The target is the TIGR03757 family integrating conjugative element protein from Enterobacterales.

Target sequence: MKKPGLLLLMGWMVSLSTGAKTVIYTDRQHPPVNLASGSQVVWLDAPEQFQQQYFAQLSADPRQAMKQAQTRLQSPQWREQEQQIINAWQHVIRGRALGVQKYPAVVFDDRDVVYGTADMAKATALREQHQP

Starting nanobody, numbered sequentially along the chain: EVQLQESGGGLVQAGGSLRLSCAASGSGFIIAQPGWYRQAPGKQREVVAVIGYSGGALYVDSVKGRFTISRDNAKNTVYLQMNSLKPEDTAVYYCNVYDYLLGFFLEWGKGTLVTVSS

Structure prediction before any mutation:
């Protein structure tokens, strides 16, 4: 029977996590659950999702759809929309620079990584088991 | 139907250079956000570089300053110039593009093998 630090829990009613950073790297096939307030989700499929959103409702006629897509690519709105796609890629690439090797993953304080779950409560419990 | 063909891989000594090409063939599509990806043996396929329609590019840190992604919209072709190659760059390199008309990324091509020897 594990005895999880029960003796220390009584002193832990103090403010949680001002400044603590928790980021979940996942996709829509592994939706996050039990998110703590202030946690960040990085959606690995966000670049594709933004592109699908920005090119929604094209004509069923391929010639007209092509013309519609060309017009959107040349619009002033596209520059901002493309920047959102680029920013989504920056978050994906940053996860790799932090050493995230597989997904889903929860990264604590840009340092500790828990793999195999998008459940924040489970990831937190696993991290606490392995802290020195 | 649109198909991708990667080319330009080969065996090269460390410090050498290669230029990869990705040609998209077919009609009725626009290449929006092409990217180069690589897969080393026993590892997941991972992004190397992406480039926007307007030419803005992003790179993973391990290749910044050594690799340059570019595109020729008239030819529907994406390039990856790889300089100062290292043994850890050894992988099969794939391109991928988003097809606006189909609303999803095209199927992966066969890739092109890059082997960098010490």
């Amino acid at each position: 029977m594990k005895k999880p630090g029960l003796l220390l829990l009584m002193g832990w009613m103090v403010s949680l996590s001002t400044g603590a950073k928790t980021v979940i790297y996942t996709d829509r096939q592994h939706p996050p659950v039990n998110l703590a307030s202030g946690s960040q989700v990085v959606w690995l499929d966000a670049p594709e999702q933004f592109q699908q959103q920005y090119f929604a409702q094209l004509s069923a006629d391929p010639r007209q759809a092509m013309k519609q897509a060309q017009t959107r690519l040349q619009s002033p709105q596209w520059r901002e929309q493309e920047q959102q796609i680029i920013n989504a890629w920056q978050h994906v690439i940053r996860g790799r620079a932090l050493g995230v090797q597989k997904y889903p993953a929860v990264v604590f304080d840009d340092r500790d990584v828990v793999y195999g779950t998008a459940d924040m409560a489970k990831a937190t419990a696993l991290r606490e088991q392995h802290q020195p | 139907e649109v198909q991708l063909q990667e080319s330009g891989g080969g065996l090269v000594q460390a410090g050498g250079s290669l230029r990869l090409s990705c040609a998209a063939s077919g009609s009725g599509f626009i290449i929006a956000q092409p990217g180069w990806y690589r897969q080393a043996p026993g590892k997941q396929r991972e992004v190397v570089a992406v480039i926007g329609y307007s030419g803005g590019a992003l790179y993973v840190d391990s290749v910044k300053g050594r690799f340059t992604i570019s595109r020729d919209n008239a030819k529907n072709t994406v390039y990856l110039q790889m300089n100062s190659l290292k043994p850890e760059d050894t992988a099969v390199y794939y391109c991928n593009v988003y097809d606006y008309l189909l609303g999803f990324f095209l199927e992966w091509g066969k890739g092109t093998l890059v082997t960098v020897s010490s």

Every structure and every effect on binding described here is a model's computed estimate, plausible perhaps, but not a laboratory measurement.

The first candidate carries one swap in CDR3, F105->K. The modelled interface improves, and this becomes the current lead. In the starting design, F105 lies against the target's E48; K105 has no lasting contact of its own. Nearby, the binder's F104 picks up target Q51 and its A32 picks up W78, while the backbone hydrogen bond from G103 to Q52 disappears. A positive charge may simply suit the neighbourhood of acidic E48 better than a greasy ring does, but the contacts alone do not account for the gain.

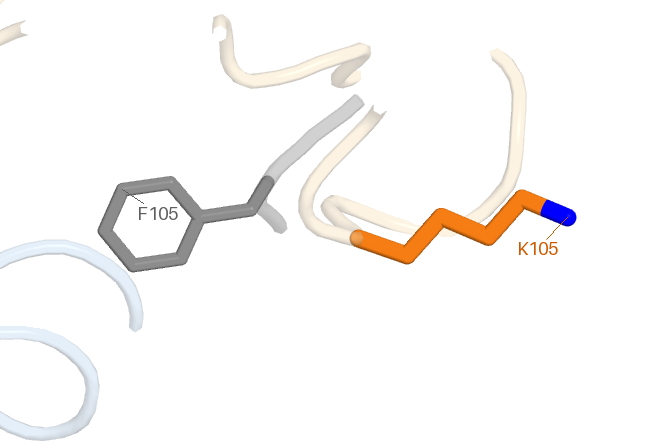
F105->K on the binder, with the old side chain in gray and the new one in orange; no target residue, which would be blue, is close enough to be drawn. Each close-up shows one of several predicted models, with close polar atoms joined by dashes; the description keeps to bonds found in a majority of the models.

The next candidate pairs I30->V in CDR1 with L58->V in CDR2. Predicted binding is essentially unchanged, so the current lead stays. I30 rests on the target's A69 and L73, and V30 makes only marginal contact with them. At 58, leucine covers I86, W89, Q90 and I93; valine keeps all but W89. Both swaps trim a side chain slightly while leaving it hydrophobic, which probably explains why so little changes.

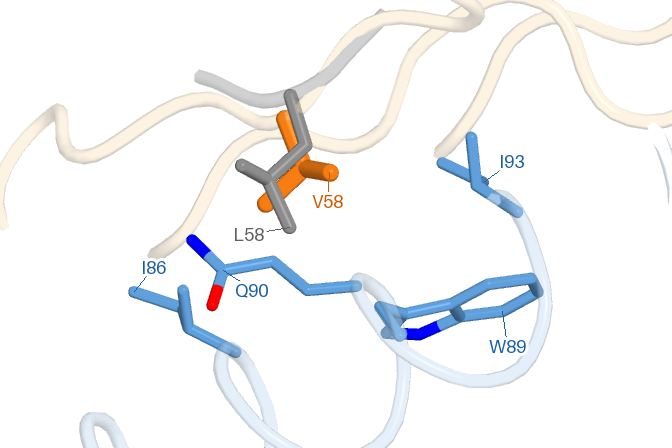
L58->V on the binder, with target residues I86, W89, Q90 and I93.

Now F29->K in CDR1 comes together with F104->Y in CDR3. Predicted affinity decreases, and the lead is kept. K29 actually gains contact with the target's M66, which F29 hardly reaches. F104, though, sits against Q51 and Q52, and Y104 holds on to neither. The binder's A32 also loses W78. The lost contacts at 104 may matter, but since the swaps arrive together, neither can be blamed on its own.

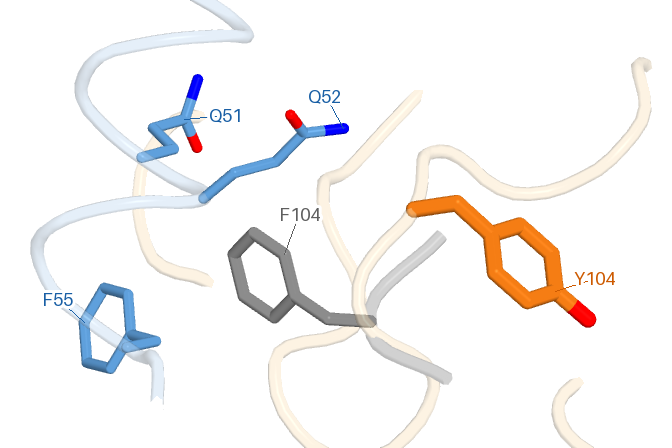
F104->Y on the binder, with target residues Q51, Q52 and F55.

Next, G52->F in CDR2 is joined by L102->P in CDR3. The modelled interaction gets stronger, and this candidate takes over as the current lead. G52 has no side chain to offer and only grazes the target's E82. F52 spreads over E82, I86 and W89. Position 102 has no steady contact before or after. The likely reason is the new aromatic surface against I86 and W89, though the pair is never separated here, so P102 could contribute too.

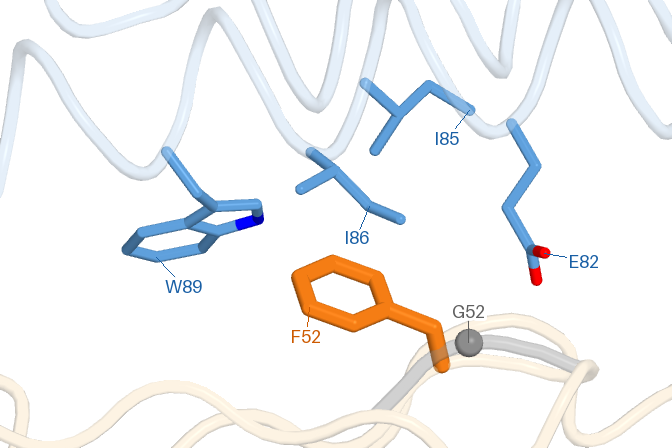
G52->F on the binder, with target residues E82, I85, I86 and W89.

Two neighbours in CDR2 change at once in this candidate: F52->H and Y53->N. Predicted binding is much weaker, and the lead remains. H52 keeps I86 but gives up E82 and W89. N53 retains the backbone hydrogen bond to E82, yet loses Y53's contact with L73. Replacing two large aromatic side chains with smaller, more polar ones probably costs hydrophobic contact, but the two losses cannot be weighed separately.

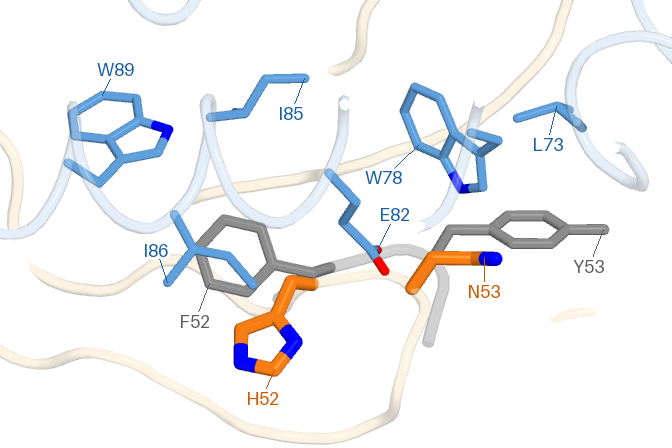
F52->H and Y53->N on the binder, with target residues L73, W78, E82, I85, I86 and W89.

Position 58 in CDR2 returns with a charge, L58->K, alongside F104->M in CDR3. The modelled interface deteriorates, so nothing is carried forward. L58 touches W89, Q90 and I93 of the target; K58 keeps only I93. Residue 104 makes no steady contact in either form. The contacts therefore point to 58, where a charged side chain is probably a poor match for a largely hydrophobic patch, although the pairing leaves some doubt.

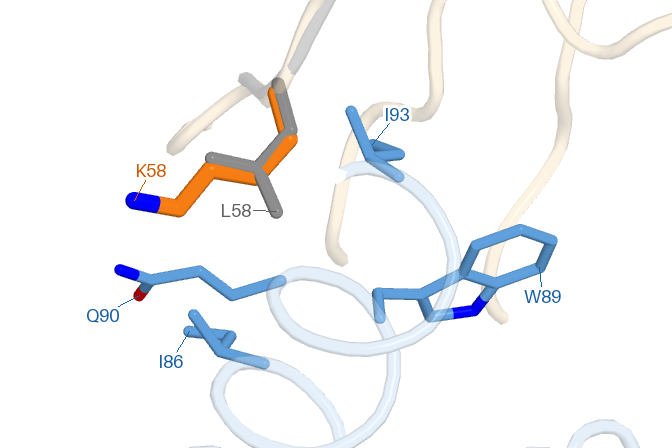
L58->K on the binder, with target residues I86, W89, Q90 and I93.

In the following candidate, A32->I in CDR1 accompanies Y53->F in CDR2. Predicted affinity increases, and this is the new current lead. A32 just brushes the target's Q51, whereas I32 reaches F55, L73 and W78. F53 keeps L73 and the backbone hydrogen bond to E82, and adds W78. The binder's Q33 also gains a hydrogen bond to W89 as it gives up I85. More hydrophobic surface facing F55, L73 and W78 is a reasonable explanation, but the share owed to each swap is unknown.

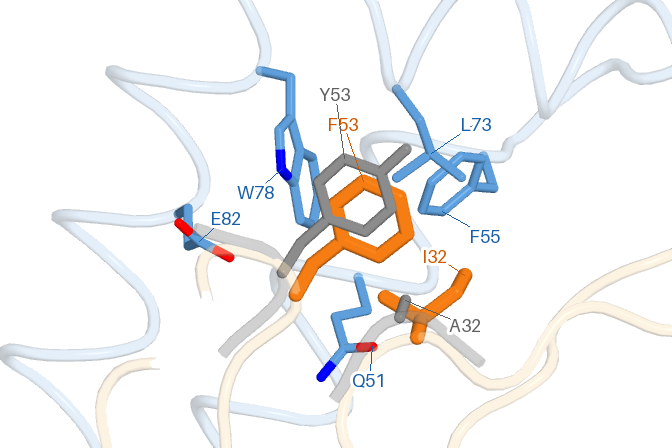
A32->I and Y53->F on the binder, with target residues Q51, F55, L73, W78 and E82.

Here F53->R in CDR2 is tried with Y100->F in CDR3. The predicted interaction holds level, and the lead does not change. R53 preserves everything F53 has: L73, W78 and the backbone hydrogen bond to E82. F100 stays on F55 but exchanges Q51 and Q52 for the target's own L58 and A69. Arginine's long side chain can evidently still cover this patch in the model, and an aromatic ring at 100 seems to serve without its hydroxyl.

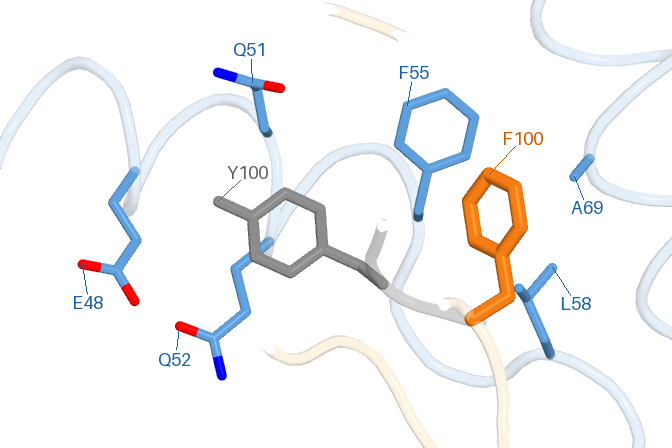
Y100->F on the binder, with target residues E48, Q51, Q52, F55, L58 and A69.

Q33->T in CDR1 and F104->I in CDR3 make up the next candidate. Predicted binding is about the same, and the lead is retained. Q33 hydrogen-bonds to the target's Q51 and W89 and also lies against W89; the shorter T33 keeps only the bond to Q51. Residue 104 is again without steady contact in both forms. Small gains elsewhere, I32 on Q51 and V60 on I93, may offset what is lost at W89.

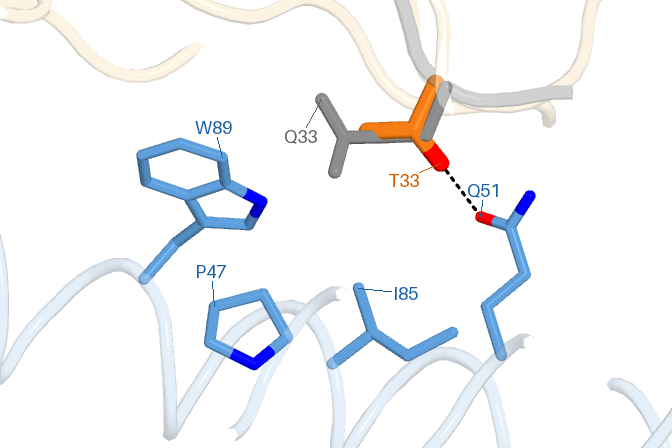
Q33->T on the binder, with target residues P47, Q51, I85 and W89.

This candidate combines F53->S in CDR2 with P102->V in CDR3. The modelled interface shows no clear change, so the lead stands. F53's contacts with L73 and W78 give way to hydrogen bonds from S53 to W78 and E82, and the backbone bond to E82 survives. P102 touches the target's A65, while V102 does not. A small polar side chain may compensate at 53 by hydrogen bonding, so a large hydrophobic group does not look essential there.

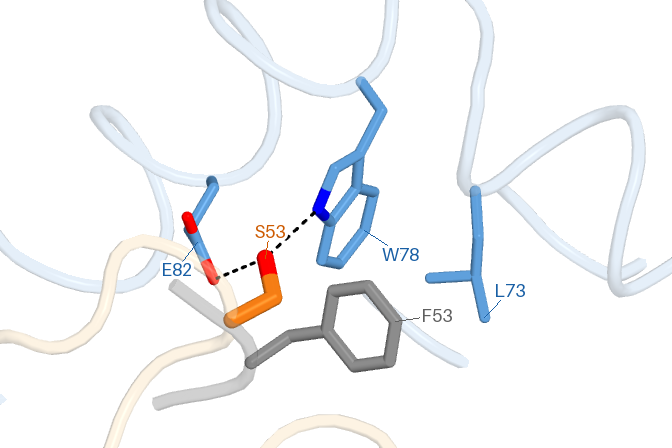
F53->S on the binder, with target residues L73, W78 and E82.

Both CDR2 phenylalanines now become aliphatic: F52->L and F53->I. The modelled interaction gets far weaker, and the swaps are dropped. F52 covers E82, I85, I86 and W89; L52 holds only I86. I53 still touches L73 and W78 but loses the backbone hydrogen bond to E82. Elsewhere, Q33 loses W89. Leucine is hydrophobic but lacks an aromatic ring, so greasiness alone may not be enough at 52, though the change at 53 may share the blame.

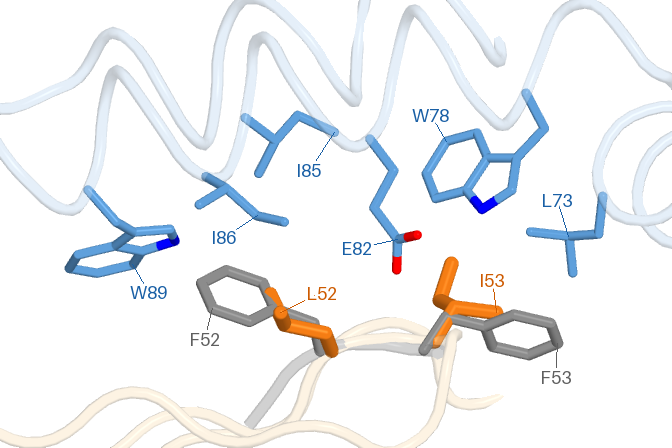
F52->L and F53->I on the binder, with target residues L73, W78, E82, I85, I86 and W89.

A single swap follows in CDR2, V50->Y. Predicted affinity drops sharply, and the lead is unchanged. Y50 still lies against W89, just as V50 does. What goes missing is around it: the binder's Y37 loses W89, and its Q44 loses K102. The larger tyrosine probably crowds a spot that suits a small side chain. With no other swap present, this result belongs to position 50.

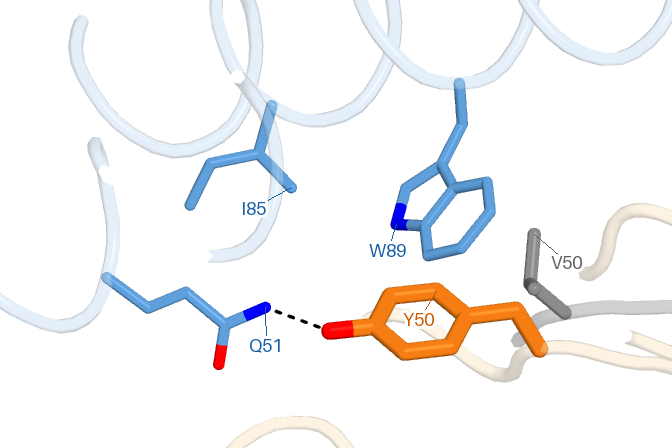
V50->Y on the binder, with target residues Q51, I85 and W89.

The next pair is F29->I in CDR1 and F52->Q in CDR2. Predicted binding is weaker, and the lead is kept. F29 has only a marginal contact with M66, which I29 loses. Q52 keeps I86 but abandons E82, I85 and W89. The polar, non-aromatic glutamine is probably the costlier swap, given how much contact goes with F52, but the pairing prevents a firm verdict.

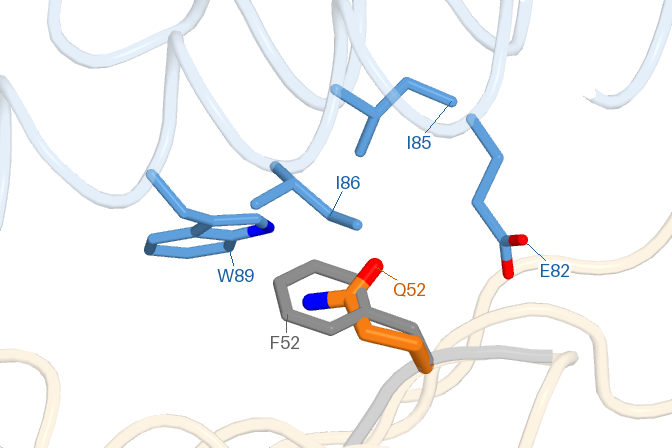
F52->Q on the binder, with target residues E82, I85, I86 and W89.

P102->I in CDR3 is tested alone. The modelled interface neither gains nor loses noticeably, so the lead remains. P102 touches the target's A65; I102 has no steady contact, while neighbouring L101 picks up P62. The contact with A65 appears to be worth little.

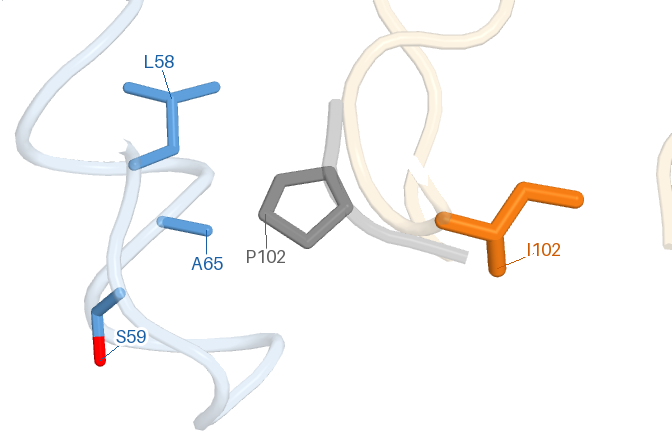
P102->I on the binder, with target residues L58, S59 and A65.

Finally, F52->K in CDR2 is paired with Y100->N in CDR3. The modelled interaction weakens dramatically, and the swaps are rejected. F52's contacts with E82, I85, I86 and W89, and Y100's with Q51, Q52 and F55, can no longer be relied on, because the model does not place either new side chain with confidence. Exchanging two aromatic rings for polar or charged groups plausibly removes hydrophobic contact at both sites, but the candidate cannot say which loss matters more.

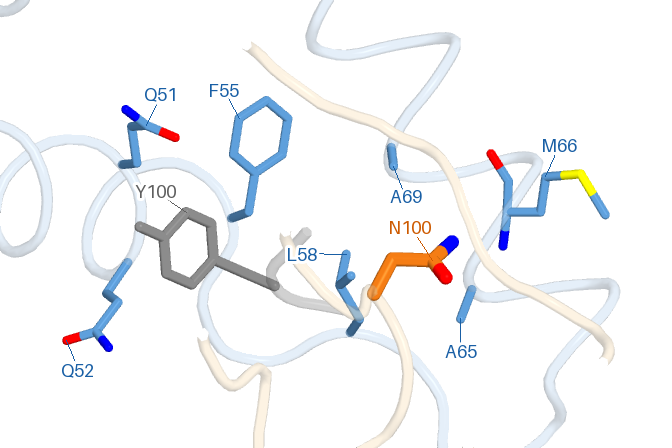
Y100->N on the binder, with target residues Q51, Q52, F55, L58, A65, M66 and A69.

The best design overall is therefore the lead that carries F105->K, G52->F, L102->P, A32->I and Y53->F. Its predicted binding is far stronger than the starting design's, although the modelled interface is only moderately confident.

Final design: EVQLQESGGGLVQAGGSLRLSCAASGSGFIIIQPGWYRQAPGKQREVVAVIFFSGGALYVDSVKGRFTISRDNAKNTVYLQMNSLKPEDTAVYYCNVYDYLPGFKLEWGKGTLVTVSS

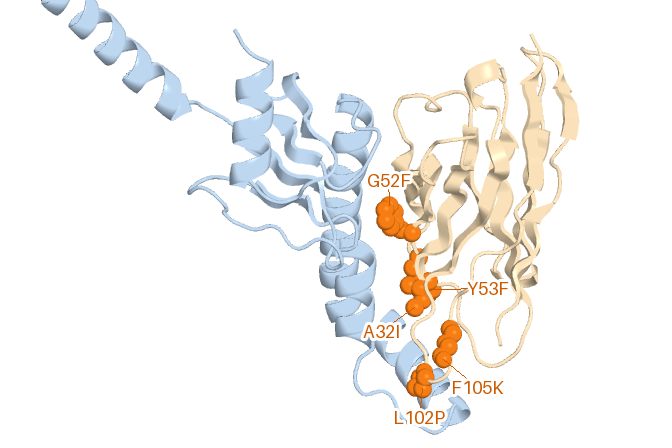
The whole final complex, with the target in pale blue, the binder in pale orange and the side chains that differ from the start shown as orange spheres.

What do the predictions favor against this target? Above all, a large aromatic side chain at binder position 52, over E82, I85, I86 and W89. Histidine, leucine, glutamine and lysine all do worse there, though always alongside a second swap. Position 50, facing W89, favors a small side chain such as valine; tyrosine is strongly disfavored. At 58, leucine or valine suits the patch around W89 and I93, and lysine is best avoided.

An isoleucine at 32 looks useful against F55, L73 and W78, but it was only tested together with Y53->F. Position 53 is more forgiving: phenylalanine, arginine and serine come out about level, so its backbone hydrogen bond to E82 may matter more than its side chain. At 100, either tyrosine or phenylalanine works beside F55, while asparagine appears only in a much weaker pair. Position 102 tolerates proline, valine or isoleucine, and lysine is favored over phenylalanine at 105. The salt bridge between the binder's E46 and the target's R96 is present in the final model, but no swap tests it, so keeping it is a sensible precaution rather than a lesson.